The target is a DUF1285 domain-containing protein from Gammaproteobacteria.

Target sequence: MSSLETIERLLKDQAGRPPIEKWQPALSGEIDIQILADGRWVHEGGEIKRHELVKLFASILRCEADGHYYLVTPVEKWRLQVEDLPLLIIDMEVGESTSEGRRIAVKTNVDTWHELGPQHRLSVTESPDSGEPRPAVSLEHGLSARVNRACFYRLVDLAEQHGDRLIVRSAGEQFELGRV

Starting nanobody, numbered sequentially along the chain: QVQLVESGGGLVQPGGSLRLSCAASGFDFDDYFLNWVRQPPGKGLEWVSGIIDFLNLTTYADSVEGRFTIIRDNDKKMVYLQMTSLKTEDTAVYYCAKDNLIRSLLNDGGGGFDSEGQGTQVTVSS

In silico complex, binder last:
Amino acid sequence: MSSLETIERLLKDQAGRPPIEKWQPALSGEIDIQILADGRWVHEGGEIKRHELVKLFASILRCEADGHYYLVTPVEKWRLQVEDLPLLIIDMEVGESTSEGRRIAVKTNVDTWHELGPQHRLSVTESPDSGEPRPAVSLEHGLSARVNRACFYRLVDLAEQHGDRLIVRSAGEQFELGRV
Amino acid sequence: QVQLVESGGGLVQPGGSLRLSCAASGFDFDDYFLNWVRQPPGKGLEWVSGIIDFLNLTTYADSVEGRFTIIRDNDKKMVYLQMTSLKTEDTAVYYCAKDNLIRSLLNDGGGGFDSEGQGTQVTVSS
Repeated sequence: MSSLETIERLLKDQAGRPPIEKWQPALSGEIDIQILADGRWVHEGGEIKRHELVKLFASILRCEADGHYYLVTPVEKWRLQVEDLPLLIIDMEVGESTSEGRRIAVKTNVDTWHELGPQHRLSVTESPDSGEPRPAVSLEHGLSARVNRACFYRLVDLAEQHGDRLIVRSAGEQFELGRV
Repeated sequence: QVQLVESGGGLVQPGGSLRLSCAASGFDFDDYFLNWVRQPPGKGLEWVSGIIDFLNLTTYADSVEGRFTIIRDNDKKMVYLQMTSLKTEDTAVYYCAKDNLIRSLLNDGGGGFDSEGQGTQVTVSS
């Protein structure tokens, strides 16, 4: 199986996602759930350890224009808290071909795959305190994922230097990782 | 008015099978978490299985996983519980229940259901 065939399979395995963008329920209230910067979900002080439950909740999570995060069903909407970003990038796969070029897929901590490109853009900001890079990938429904250090280093290893800029390419897009 | 009507209970030997039915009306069937819960003799309610129509997802208590199957029929607004390999500890009154998804999942599907029916008796006895 070619590397591009692997990428295409991973992206297709996510078919059948719920159409949460169609649901406009009234606010039901706030729920004592916090998503921590390390990816843990905490309900009333206790970690939700069932991975399948976290994946289910992540599938109905959205960030609305007010900047708040909600779990949404057809009939309920609950505000929750997010410490940094709601998701993490924890793995990635790279495919190349002469006809399509490079395609990079990233994996979230809730086992979803997304292709870096026009729909899921990589951006890098700097921590104001340390100057360390803080890479993030945009996702659906107003969500974003923080790229972990191991994946960021892999992206740096794939980058080309254009002057003092490090540029990684995927799916016809270019993303600046930083300056050297 | 929300109504949930259970049927299909009965007496069956251990190892047998039974199919429970729940007829639902008075609400938008596809929008809610629908569940089977049961009350064994002298005990409180236990969550058995749930179906989340808008996610195409089914869930089961550990005690029944692999033996029970929850099924929906959206056209008829029916939920079924196909039970196989029945054991004496499955003896209970079985209820069909409607609940909000998020609260129910955080409580492992136990107690506090928004609505539930009158129940149907299942007795597993040699």

All structures and outcomes here are computed predictions, not experimental measurements.

The first step makes L34M and F54Y in the binder, and predicted affinity improves. Y54 keeps the phenylalanine's packing against target W23 and P74 but not T73, while position 34 has no stable contact before or after. The contacts do not explain the gain, and both substitutions enter the working design.

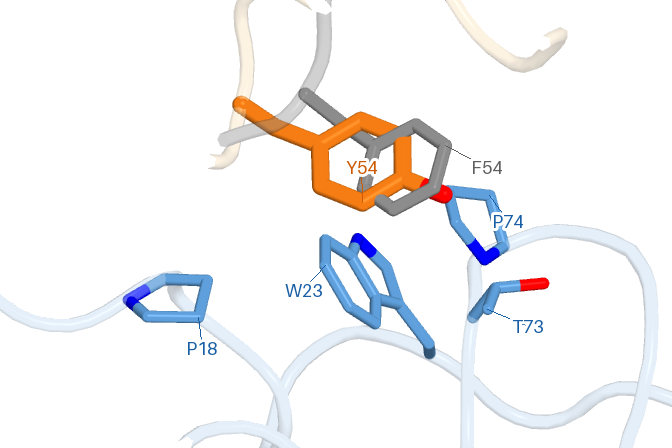
Binder F54Y beside target P18, W23, T73 and P74, with the old side chain gray, the new one orange and target residues blue. Each close-up shows one of several predicted models, with close polar atoms joined by dashes; the text follows the consensus of the predictions, so the two can differ.

Should Y32L and L57I be made, recognition of the target is predicted to deteriorate sharply. Binder residue 32 trades target V75 for P74, and I57 lets go of target L56. The binder shifts, and its L101 loses a backbone hydrogen bond to target E76. Both replacements are hydrophobic, so shape may be the problem.

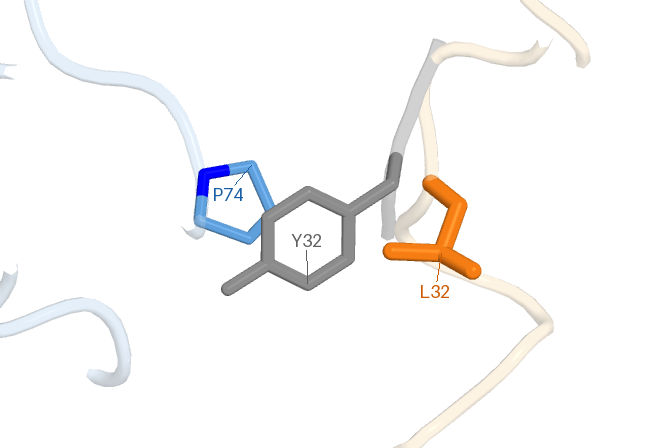
Binder Y32L near target P74, with the old binder laid onto the new pose.

Variant Y54W with N100R is predicted to roughly preserve affinity. The larger ring reaches target P18, I60 and T73 as well as W23 and P74, and R100 rests against target E76 as the asparagine does. Binder L105 loses its backbone hydrogen bond to target R50, possibly offsetting the broader packing. Neither substitution is kept.

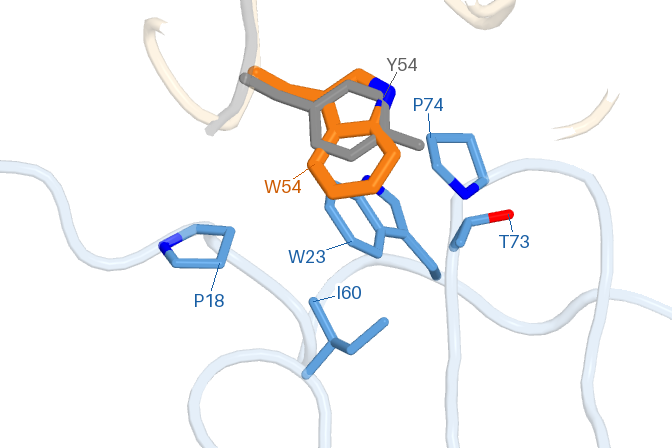
Binder Y54W among target P18, W23, I60, T73 and P74.

For the Y54G and L57D variant, modelled affinity declines steeply. Glycine removes the ring that lies against target W23 and P74, while aspartate replaces a hydrophobic partner of target L56 with a charge. Neither holds a contact, and the binder moves, taking its D31 and Y32 off the target's P74–V75 loop.

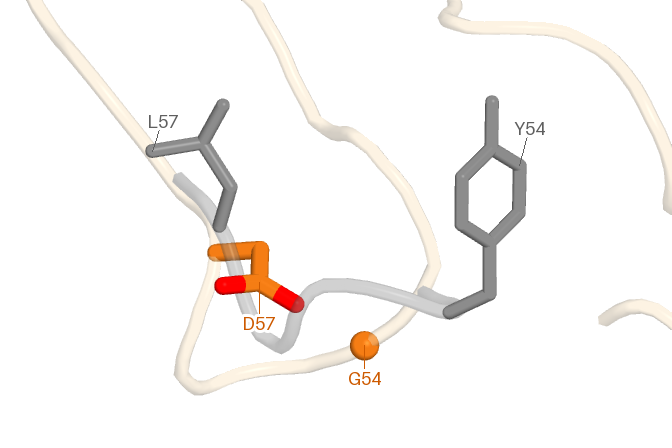
Binder Y54G and L57D, with the old binder laid onto the new pose.

With Y54F and L106Y, recognition is expected to be far poorer. F54 packs as it does in the starting design. Y106 keeps target I31 and H43 but loses F57, which also parts from binder I102, and binder L105 loses target R50 and L56. The tyrosine may be too bulky for this hydrophobic patch, although the reversion at 54 could share the cost.

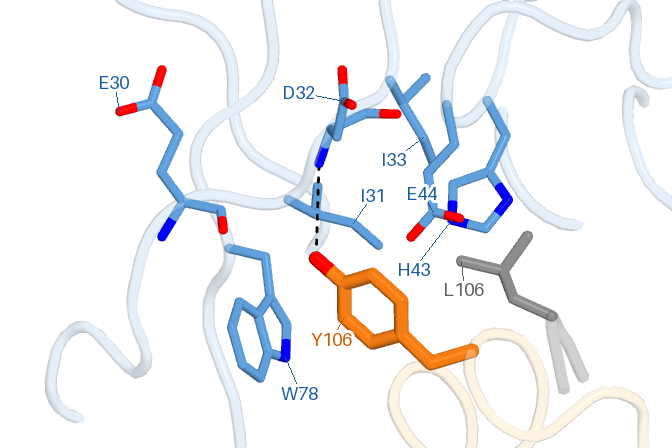
Binder L106Y with target residues including I31, I33, H43 and W78.

Variant N100K with L101H is modelled as strongly affinity-lowering. K100 lies against target V75 instead of pairing with the acidic E76. H101 still hydrogen-bonds to target E76 but lacks the leucine's packing on target T73, and binder I102 loses target L71 and W78. The pair appears to unseat the neighbouring part of the binder loop.

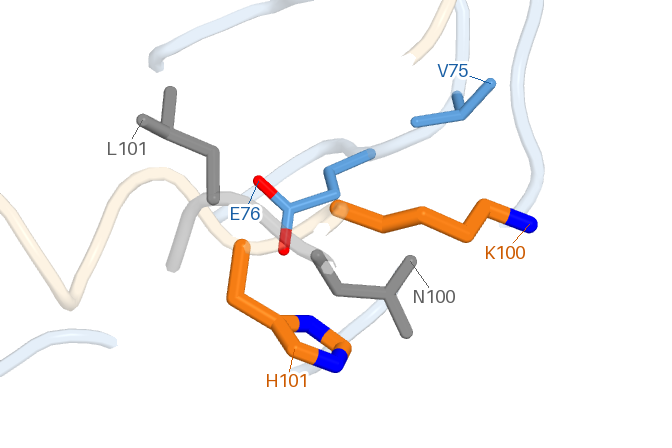
Binder L101H and N100K near target V75 and E76, with the old binder laid onto the new pose.

For the F33Y and N100G variant, computed affinity improves. Binder position 33 makes no lasting contact with either ring, and G100 only grazes target E76, where the asparagine packs. Binder R103, however, gains target I31. Glycine's backbone freedom may help the loop settle, but its effect is not isolated. Both substitutions join the working design.

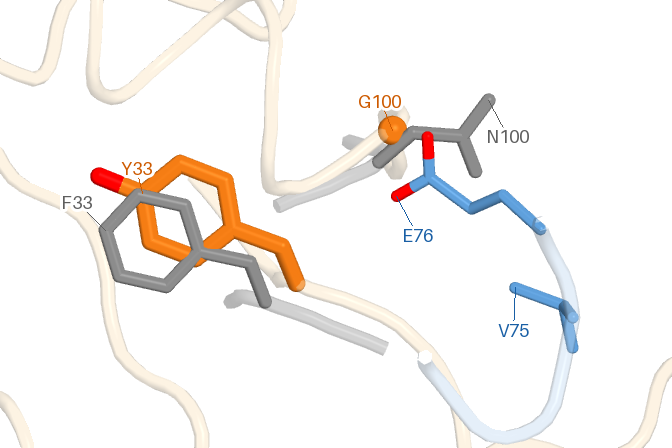
Binder N100G and F33Y, with target V75 and E76.

Should Y54L and L101T be made, predicted recognition deteriorates severely, and no reliable pose emerges. In the working design, Y54 covers target W23 and P74, and L101 meets target T73 and E76. Losing the flat ring, or shortening the leucine to a polar, branched threonine, could undermine those contacts.

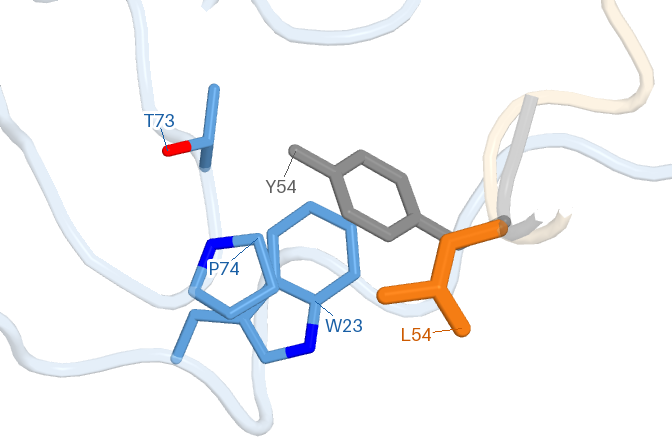
Binder Y54L with target W23, T73 and P74.

Variant T58I with G112P is computed to leave affinity about level. Neither position engages the target steadily before or after, and binder R103 gives up target I31 with little apparent cost. The working design stays as it is.

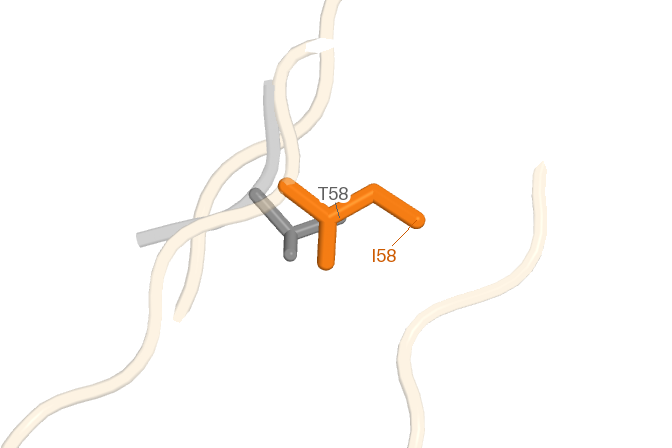
Close-up of binder T58I.

For the I102T and L106Y variant, predicted affinity falls a long way, and the binder cannot be placed with confidence. The original I102 nestles among target F57, I60, L71, T73, E76 and W78, and L106 meets target I31, I33, H43 and F57. A smaller, polar residue at 102 and a bulky ring at 106 probably both suit this largely nonpolar surface poorly.

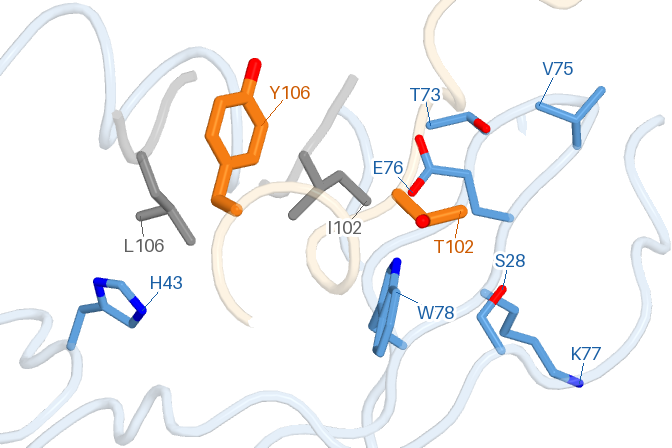
Binder I102T and L106Y laid onto the earlier pose, near target H43, T73, E76 and W78.

If D31W and L106H are made, recognition is expected to weaken. Binder W31 keeps target P74 but loses V75. H106 leaves the leucine's hydrophobic partners, packing instead against target W78 and hydrogen-bonding to the backbone of target E30. The pose changes, with binder L101 losing target T73 and binder I102 losing target F57. The new contacts seem not to repay the lost packing.

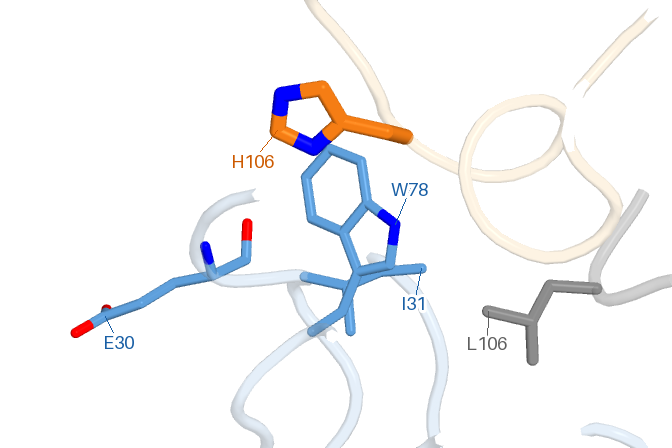
Binder L106H near target E30, I31 and W78, with the old binder laid onto the new pose.

Variant I52A with G112P is predicted to be affinity-enhancing. Neither site has a stable target contact in either form, but binder Y54 gains target T73, while binder R103 and L105 lose target I31 and L56, respectively. A smaller residue at 52 may give the nearby ring room. G112P brings no gain alongside T58I, which points toward I52A without isolating it. Both enter the working design.

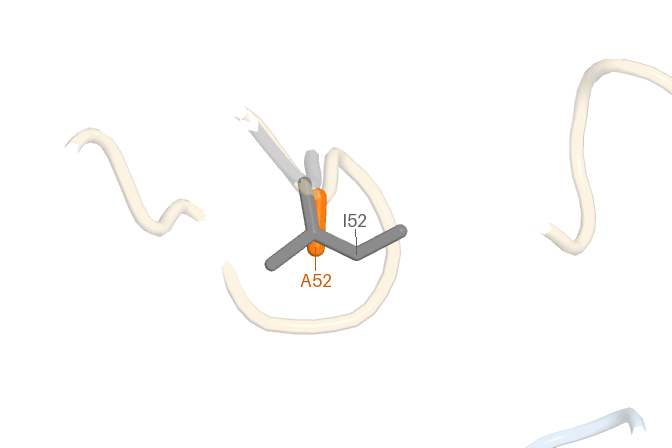
Close-up of binder I52A.

For the Y54W and G100N variant, modelled affinity declines. W54 meets the same target residues as the tyrosine, W23, T73 and P74, and N100 packs against target E76, which glycine only brushes. Since tryptophan is tolerated earlier alongside N100R, losing the glycine is the likelier cause, though the surrounding design now differs.

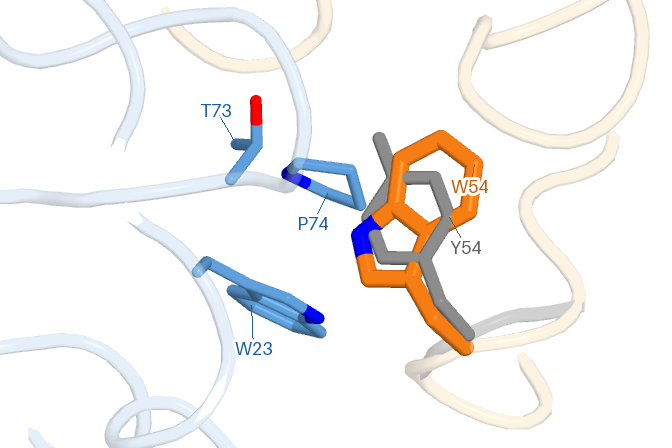
Binder Y54W beside target W23, T73 and P74.

Should L57F and G100A be made, computed recognition deteriorates. F57 retains target L56, and A100 makes only glancing contact with target E76. These contacts offer little explanation, but the result again fits a preference for glycine at 100.

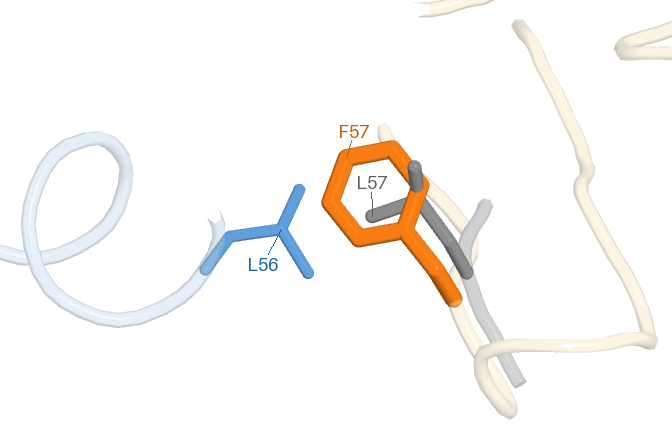
Binder L57F beside target L56.

Variant Y32F with L55K is predicted to lower affinity greatly and yields no trustworthy pose. Binder Y32, which rests on target V75, loses only its hydroxyl. L55K puts a charge where leucine packs against the nonpolar target residues P18 and L56, and is plausibly the more disruptive substitution.

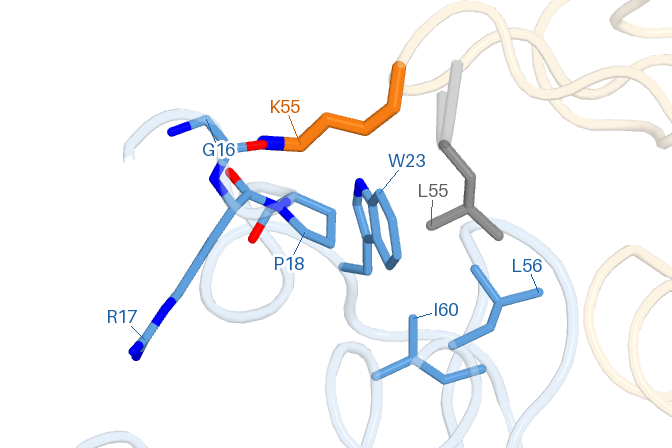
Binder L55K laid onto the earlier pose, near target R17, P18, W23, L56 and I60.

For the L55F and R103Y variant, expected affinity declines. F55 adds target I60 to P18 and L56, Y103 adds target I31 to W78, and binder L105 regains target L56. Contact broadens, so it does not account for the loss; the larger rings may fit with some strain.

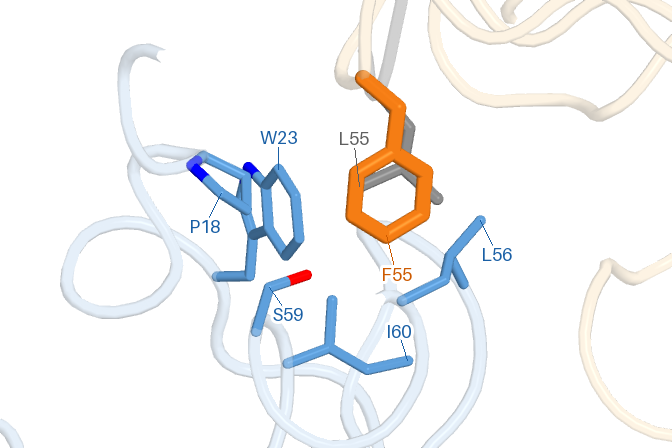
Binder L55F among target P18, W23, L56, S59 and I60.

With L101T and L106P, predicted recognition deteriorates sharply, leaving the pose uncertain. The step removes both the leucine that lies on target T73 and the one that covers target I31, I33, H43 and F57. Proline also restricts the backbone and lacks an amide hydrogen, so it may distort the binding loop.

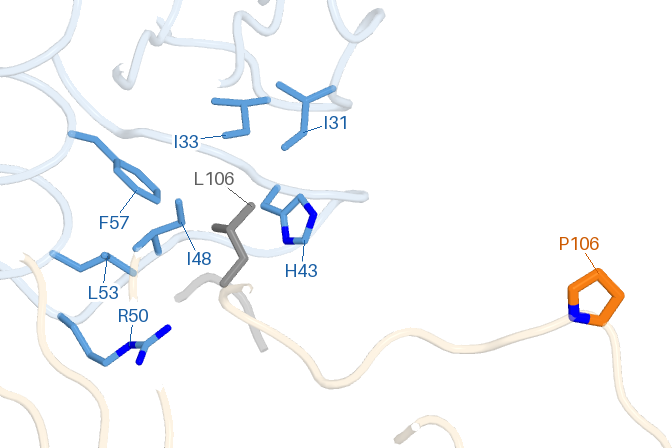
Binder L106P laid onto the earlier pose, near target I31, I33, H43 and F57.

The best design overall carries F33Y, L34M, I52A, F54Y, N100G and G112P. It is predicted to bind far better than the starting nanobody, with a confidently modelled interface.

Final sequence: QVQLVESGGGLVQPGGSLRLSCAASGFDFDDYYMNWVRQPPGKGLEWVSGIADYLNLTTYADSVEGRFTIIRDNDKKMVYLQMTSLKTEDTAVYYCAKDGLIRSLLNDGGGPFDSEGQGTQVTVSS

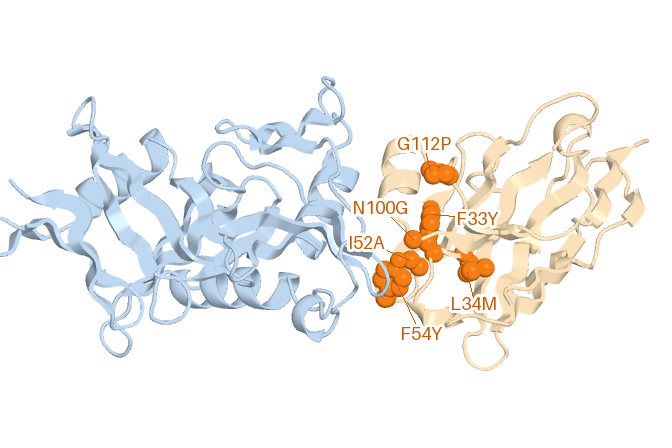
The final complex, with the target pale blue, the binder pale orange and side chains that differ from the start as orange spheres.

The predictions favor a binder that presents aliphatic side chains from its long third loop. I102 sits among target F57, I60, L71 and W78, with L101 on target T73, L105 on target L53 and F57, and L106 on target I31, I33, H43 and F57. Polar links frame this core: the backbones of binder 101 and 102 bond to target E76, while target R50 takes a backbone hydrogen bond from binder L105 and a salt bridge from binder D108.

Beside that core, they favor an aromatic residue at 54, tyrosine in the best design, against target W23, T73 and P74. Leucines at 55 and 57 cover target L56, and binder D31 and Y32 rest on target P74 and V75. The predicted gains come from steps that keep all these side chains or change them conservatively while adjusting their neighbours, as with glycine at 100 and alanine at 52.

Because substitutions come in pairs, single-position lessons remain inferences. With that caution, the predictions argue against polar or charged replacements at binder 55, 57, 101 and 102, against tyrosine, histidine or proline at 106, and against removing the ring at 54. No step that enlarges a side chain to tryptophan, or a leucine to an aromatic, improves predicted binding, even where it adds contact.